# Side-chain swaps in a nanobody against ENPP4

Target, human ENPP4 (UniProt Q9Y6X5): LPPKLLLVSFDGFRADYLKNYEFPHLQNFIKEGVLVEHVKNVFITKTFPNHYSIVTGLYEESHGIVANSMYDAVTKKHFSDSNDKDPFWWNEAVPIWVTNQLQENRSSAAAMWPGTDVPIHDTISSYFMNYNSSVSFEERLNNITMWLNNSNPPVTFATLYWEEPDASGHKYGPEDKENMSRVLKKIDDLIGDLVQRLKMLGLWENLNVIITSDHGMTQCSQDRLINLDSCIDHSYYTLIDLSPVAAILPKINRTEVYNKLKNCSPHMNVYLKEDIPNRFYYQHNDRIQPIILVADEGWTIVLNESSQKLGDHGYDNSLPSMHPFLAAHGPAFHKGYKHSTINIVDIYPMMCHILGLKPHPNNGTFGHTKCLLVDQWCI

Starting nanobody, numbered sequentially along the chain: QVQLVESGGGLVQPGGSLRLSCVASGFTFSGSDYYAIGWFRQAPGKEREGLSSISGSSEGYTSYSDSVKGRFTISRDNAKNTVYLQMNSLKPEDTAVYYCAAGEYIRGSDHWTYDYWGQGTQVTVSS

Modelled complex:
Amino acid sequence: LPPKLLLVSFDGFRADYLKNYEFPHLQNFIKEGVLVEHVKNVFITKTFPNHYSIVTGLYEESHGIVANSMYDAVTKKHFSDSNDKDPFWWNEAVPIWVTNQLQENRSSAAAMWPGTDVPIHDTISSYFMNYNSSVSFEERLNNITMWLNNSNPPVTFATLYWEEPDASGHKYGPEDKENMSRVLKKIDDLIGDLVQRLKMLGLWENLNVIITSDHGMTQCSQDRLINLDSCIDHSYYTLIDLSPVAAILPKINRTEVYNKLKNCSPHMNVYLKEDIPNRFYYQHNDRIQPIILVADEGWTIVLNESSQKLGDHGYDNSLPSMHPFLAAHGPAFHKGYKHSTINIVDIYPMMCHILGLKPHPNNGTFGHTKCLLVDQWCI
Amino acid sequence: QVQLVESGGGLVQPGGSLRLSCVASGFTFSGSDYYAIGWFRQAPGKEREGLSSISGSSEGYTSYSDSVKGRFTISRDNAKNTVYLQMNSLKPEDTAVYYCAAGEYIRGSDHWTYDYWGQGTQVTVSS
Repeated sequence: LPPKLLLVSFDGFRADYLKNYEFPHLQNFIKEGVLVEHVKNVFITKTFPNHYSIVTGLYEESHGIVANSMYDAVTKKHFSDSNDKDPFWWNEAVPIWVTNQLQENRSSAAAMWPGTDVPIHDTISSYFMNYNSSVSFEERLNNITMWLNNSNPPVTFATLYWEEPDASGHKYGPEDKENMSRVLKKIDDLIGDLVQRLKMLGLWENLNVIITSDHGMTQCSQDRLINLDSCIDHSYYTLIDLSPVAAILPKINRTEVYNKLKNCSPHMNVYLKEDIPNRFYYQHNDRIQPIILVADEGWTIVLNESSQKLGDHGYDNSLPSMHPFLAAHGPAFHKGYKHSTINIVDIYPMMCHILGLKPHPNNGTFGHTKCLLVDQWCI
Repeated sequence: QVQLVESGGGLVQPGGSLRLSCVASGFTFSGSDYYAIGWFRQAPGKEREGLSSISGSSEGYTSYSDSVKGRFTISRDNAKNTVYLQMNSLKPEDTAVYYCAAGEYIRGSDHWTYDYWGQGTQVTVSS
């Protein structure tokens, strides 16, 4: 029987939520499987880049989804959360669902994972849902389980995406214990429903399930604003993305724009593209703009007005507040094992191993995750 | 076309109560966690302040600012596409124009936007 894998993402699930809130269903899942307490994600710590890093094993500069908002000066194309369907943006890498379904007698299914409703290298997920935030978790789960159970050729790789706790983290901030407790309890109930549904359909014993996330969340405040209008006139640049990593396309000489920005705030780092720290692996792609501004944790870059954000992400990927977790259960995984840290790009070669796929060249290290797997000699 | 209409404002003595209504048209509010209707107010010479919100989800998740928690209650009637704000124990500092607004969230947008606003209804708390 071919191995099967379900990859689930709860967007914006900060790693330390696990220790600060109650998760009876997720804790039972972990108890019978594995936990990675911190996943070091890629910079910038945004939704589209990190979801694509999970499924490609690549840093953002290599897979080409370098932010949630991008501009290509040659083609004049724009990418955004509401304009993400052009294959042009996605074609710099090969995601695992494409590799999987090109294998003999295999197909892939997707419920809302970023990129799965786009033909990439002329190949779209065999079964998919067009993105629509109004579709309930139950309906997403119903489609995924139907496809896992009833498809020919069989679905061997499936993805499931959910917008919480990211949406609520932005709305309330991670320090709002009352609202975040309610939201996280609902997510735990959804995990319970997922496990129960898989058991009732006879899928649980032979399906590998990974539950993870793309990034965390940090608290914002009206007391922590960086006003760009106080430093530079809008006419000198085109704004591609704003906060917490601003992407600046100069309309005048780049050095003049840099000089106007470099002393704007002690709570913001200003980088020429070639000066971006090497540890970010965020330099070698034409979609990265000539100047980027990186706010300190909890600071918000604004133009001429206050921010309504109470929580945000996108900051330096060394910050623990930006890190998600990973939990997994299934025949490929140990039972009751905890591991401290992996890199988010390590998930891809691990998934390829579980599925028996040859990974494309990538930035992940299989050795970082081999202790999670029963077929590997860890010690 | 999305429209929001507030009603129920007026003059009330301190300690009194009012119930505001917000009727939505041109859009069905219920059915998504990612829609919300919120109540805001703006007193003369002050910035607009967020007070409370309710989601379009079946559970109808609510939030409250510290300034009104325990005194104001938000609720909805999905059949009428209407959201209410019950305001109890009113104080002179609650005097303001009250607005409702509709907002949404889309993955990757990284914020909630309140793009549709009502015209406002005046609430005056004085003896």

All structures and binding outcomes here are computed predictions, and none has been measured.

## Design 1: G103->S, H111->Y

Swapping G103->S and H111->Y in CDR3 was predicted to be neutral. Neither this variant nor the starting nanobody could be placed reliably on the target, so there were no contacts to interpret. The start remained the reference, the best design so far.

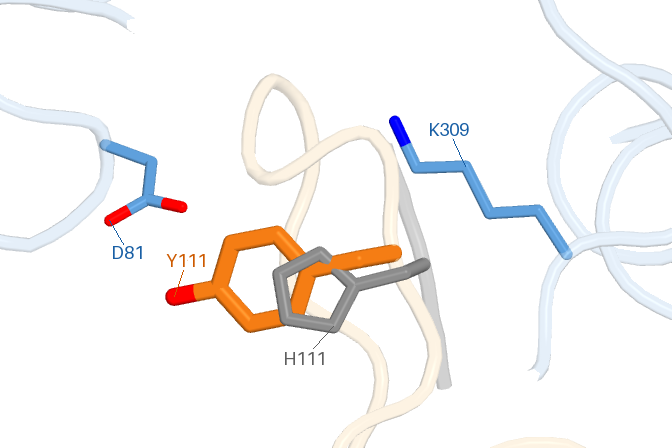
H111->Y with target D81 and K309, showing the old side chain in gray, the new one in orange and target residues in blue. Here and below, any dashes link polar atoms that lie close in one sampled model; a bond that most other predictions lack is treated as absent in the text.

## Design 2: S55->D, G56->S, H111->Y

With S55->D and G56->S in CDR2 alongside H111->Y, predicted binding stayed equally poor. The added acid and hydroxyls brought no credible binding mode, and the swaps were dropped.

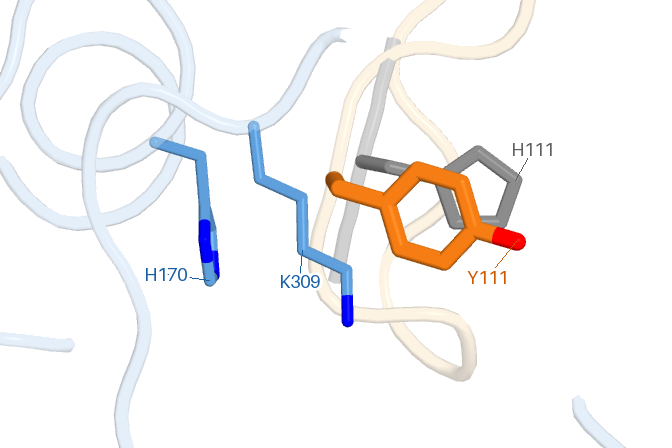
H111->Y with target H170 and K309.

## Design 3: Y34->R, H111->Y

Pairing Y34->R in CDR1 with H111->Y made no computed difference. A positive charge replaced an aromatic ring, but the nanobody's placement was still uncertain, and the reference stood.

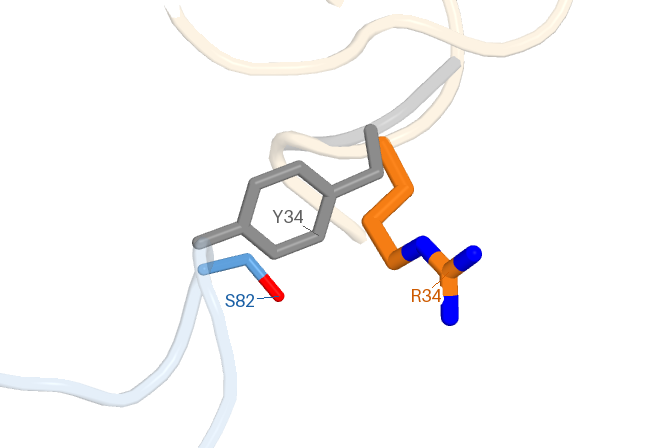
Y34->R with target S82, the old binder laid onto the new pose.

## Design 4: S53->D, Y105->F

The combination of S53->D in CDR2 and Y105->F in CDR3 was computed to be favorable. The nanobody now adopted a defined pose, in which its D53 formed a salt bridge with target K171 and its F105 lay against target A167 and H170.

Both swaps addressed one helical stretch of the target, plausibly matching an acid to its lysine and a nonpolar ring to its alanine and histidine. Having arrived together, neither could take sole credit. This became the reference.

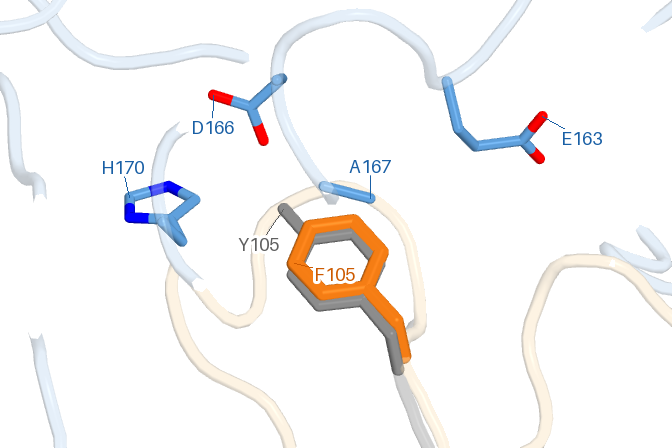
Y105->F with target E163, D166, A167 and H170.

## Design 5: I106->H, D110->Y, W112->D

After the CDR3 swaps I106->H, D110->Y and W112->D, predicted affinity fell sharply, and the pose became unreliable again. In the reference, binder D110 had made a salt bridge with target K46 and hydrogen bonds to target H170 and H313. Binder W112 had rested on target K171 and bonded to the backbone of target A167, while I106 only grazed target D81 and Y131.

Removing a paired charge and a large ring together probably unseated the loop, although the individual costs were unresolved. Design 4 remained the reference.

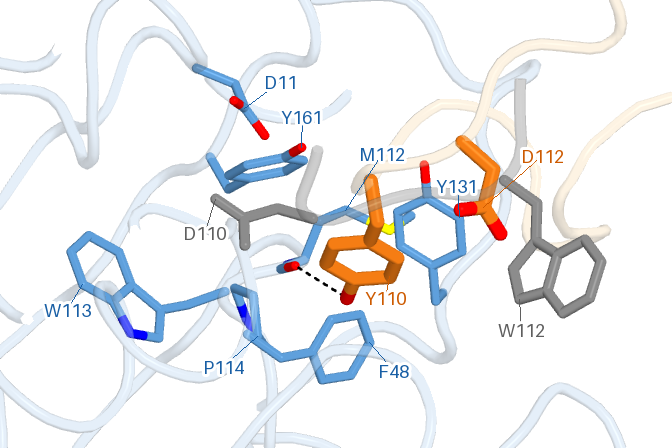
D110->Y and W112->D with target D11, F48, M112, W113, P114, Y131 and Y161, the old binder laid onto the new pose.

## Design 6: Y34->F, Y61->F

Removing hydroxyls through Y34->F in CDR1 and Y61->F in CDR2 was predicted to be strongly beneficial. Binder F34 kept the tyrosine's seat against target S133, W162, E163, E164 and A167, giving up a hydrogen bond to E163. Binder F61 still touched target R182 and now reached V183. Elsewhere, binder D33 met target W162, I106 settled against target D81, and the backbone of binder T62 bonded to target Y172.

These sites may prefer plain rings because burying a hydroxyl means stripping away its water. Both swaps entered the reference.

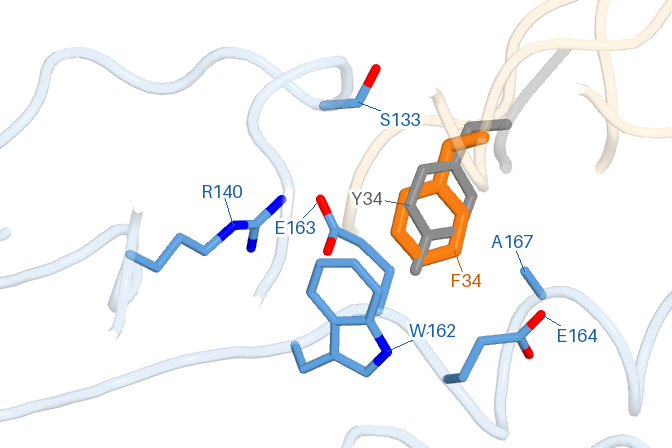
Y34->F with target S133, R140, W162, E163, E164 and A167.

## Design 7: F34->Y, F105->Y

The reversions F34->Y and F105->Y were computed to be slightly unfavorable. Both rings kept their neighbors and added hydrogen bonds: Y34 to target W162 and the backbone of E163 and E164, and Y105 to target D166. Binder S32, however, lost touch with target S134.

The extra bonds apparently did not quite repay the cost of accommodating the hydroxyls. The reference kept both phenylalanines.

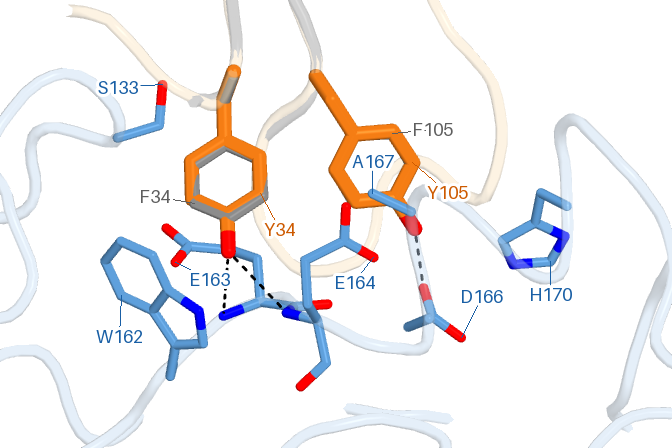
F34->Y and F105->Y with target S133, W162, E163, E164, D166, A167 and H170.

## Design 8: I106->V

The lone CDR3 swap I106->V lowered predicted affinity. Isoleucine had spanned target D81, S82 and Y131, whereas valine, one carbon smaller, reached only D81. Other contacts shifted too: binder F61 left target V183, and binder T62 moved its backbone bond from target Y172 to R182.

New contacts, including one from binder S109 to target D81, did not compensate, suggesting that isoleucine's reach helped seat the loop. The reference retained I106.

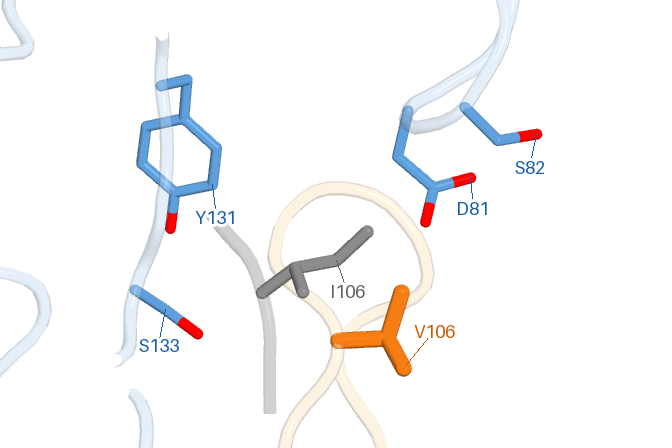
I106->V with target D81, S82, Y131 and S133.

## Design 9: S55->Y, G60->S

With S55->Y and G60->S in CDR2, predicted affinity rose. Neither old residue had engaged the target consistently. Now Y55 lay against target K171 and Y172 and hydrogen-bonded to S168, while the backbone of S60 bonded to target R182. Binder D53 added packing against target K171, and binder E59 switched its salt bridge from target K186 to R182.

Tyrosine probably filled space that serine could not, and S60 may have steadied the loop, though their contributions were not separated. The pair was carried forward in the new reference.

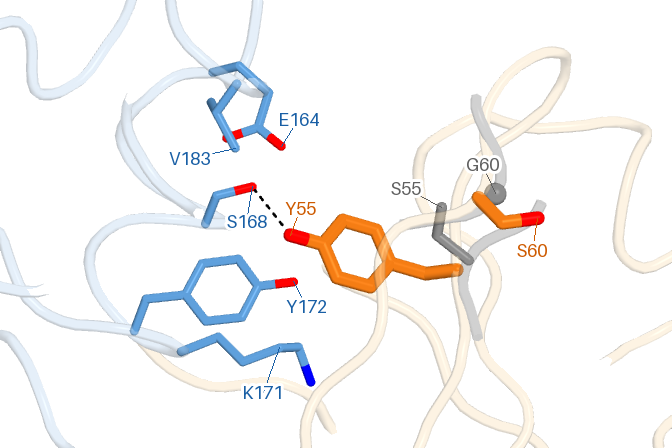
S55->Y and G60->S with target E164, S168, K171, Y172 and V183.

## Design 10: Y35->T, F105->Y

Together, Y35->T in CDR1 and F105->Y were predicted to be neutral. The shorter T35 lost contact with target S134, while Y105 preserved the ring's packing and added a hydrogen bond to target D166. Either both effects were small or they cancelled. The reference was unchanged.

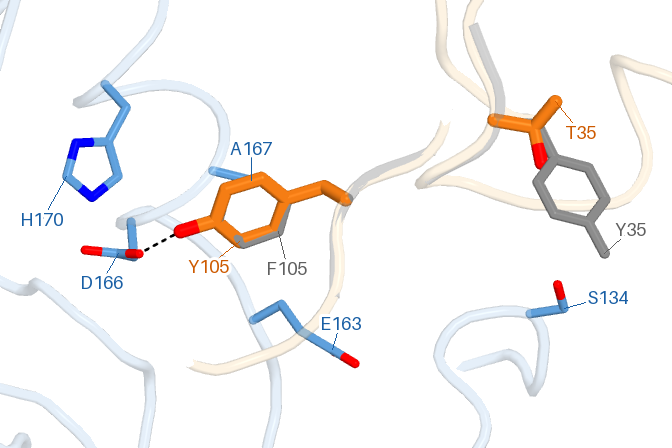
F105->Y and Y35->T with target S134, E163, D166, A167 and H170.

## Design 11: Y35->S, F105->Y, H111->L

Combining Y35->S, F105->Y and H111->L left predicted affinity about level. S35 fell short of target S134, and Y105 again bonded to target D166, with less extensive packing. L111 leaned on target Q308 and K309, where histidine had only brushed K309. That added contact brought no net advantage in this combination, so design 9 stayed the reference.

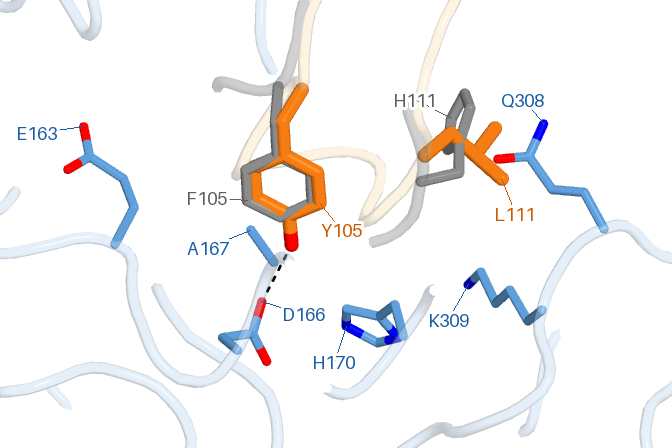
F105->Y and H111->L with target E163, D166, A167, H170, Q308 and K309.

## Design 12: F34->Y, Y55->S, S60->G

The triple reversion F34->Y, Y55->S and S60->G was predicted to be strongly deleterious. Binder positions 55 and 60 let go of target S168, K171, Y172 and R182, and binder D53 and S63 lost their packing against K171. Y34 gained hydrogen bonds to target W162, E163 and E164 without rescuing the design.

This loss appeared larger than the gain in design 9, hinting that the hydroxyl at position 34 carried its own cost. None of the swaps was kept.

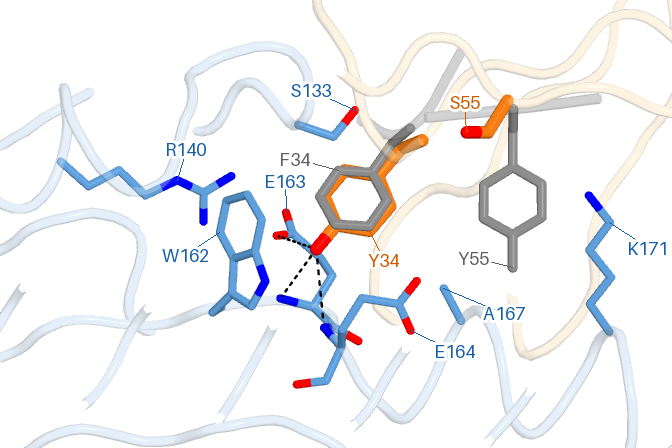
F34->Y and Y55->S with target S133, R140, W162, E163, E164, A167 and K171.

## Design 13: Y35->S, G103->D, F105->Y

Introducing Y35->S, G103->D and F105->Y was computed to be unfavorable. S35 again lost target S134, and Y105 bonded to target D166 but packed only against A167. Binder position 103 made no persistent contact as either residue.

Since the other two swaps had been tolerated in design 11, suspicion fell on G103->D, perhaps through the loss of glycine's backbone freedom. That design also carried L111, however, and the contacts did not settle the cause. The reference held.

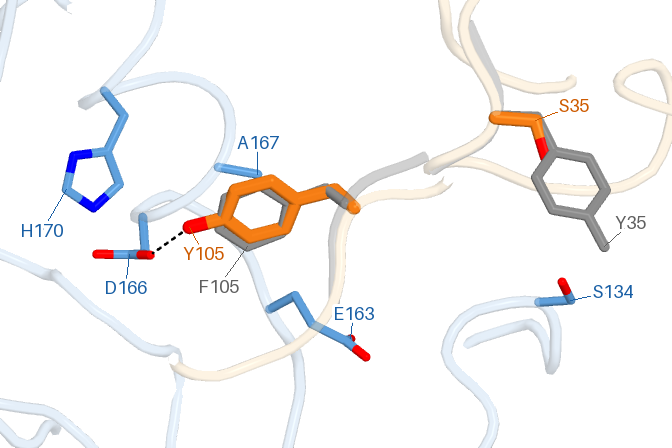
F105->Y and Y35->S with target S134, E163, D166, A167 and H170.

## Design 14: Y55->R, I106->H

On swapping Y55->R and I106->H, predicted affinity fell. R55 stayed engaged with target S168, K171 and Y172 and added a salt bridge to E164. H106, by contrast, lost target S82 and Y131 and only skimmed D81. Binder T62 also lost its bond to target Y172.

Poorer packing at position 106 was a likely cause, echoing design 8, though arginine may have contributed. Neither swap was adopted.

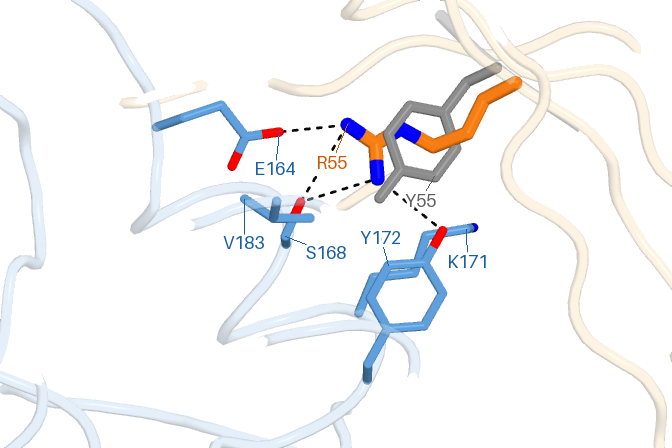
Y55->R with target E164, S168, K171, Y172 and V183.

## What ENPP4 wants from a binder

Design 9 was the best overall, with far better predicted binding than the start. It carried Y34->F, S53->D, S55->Y, G60->S, Y61->F and Y105->F.

Final sequence: QVQLVESGGGLVQPGGSLRLSCVASGFTFSGSDFYAIGWFRQAPGKEREGLSDIYGSSESFTSYSDSVKGRFTISRDNAKNTVYLQMNSLKPEDTAVYYCAAGEFIRGSDHWTYDYWGQGTQVTVSS

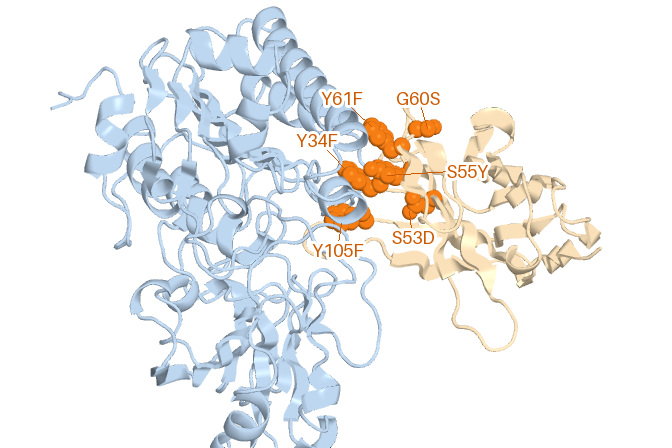
The whole final complex, with the target pale blue, the binder pale orange and side chains that differ from the start as orange spheres.

The predictions favored aromatic rings around the target's W162 to Y172 stretch: phenylalanine at binder position 34, tyrosine at 55, tryptophan at 112 and phenylalanine at 105, where tyrosine was sometimes tolerated. Binder S60 and F61 extended this surface to target R182 and V183. Acids at binder positions 53, 59 and 110 complemented target K171, R182 and K46, respectively.

Isoleucine was preferred at binder position 106, spanning target D81, S82 and Y131. Its neighbor R107 lay among target F48, P114, Y131 and Y161 and paired with D84, although it was never varied.

The predictions argued against shortening I106, and against combinations that removed D110 and W112, stripped back positions 55 and 60, or put an acid at 103. Binder positions 35 and 111 seemed more forgiving. Across the designs, the predictions favored well-seated side chains over hydrogen bonds added for their own sake.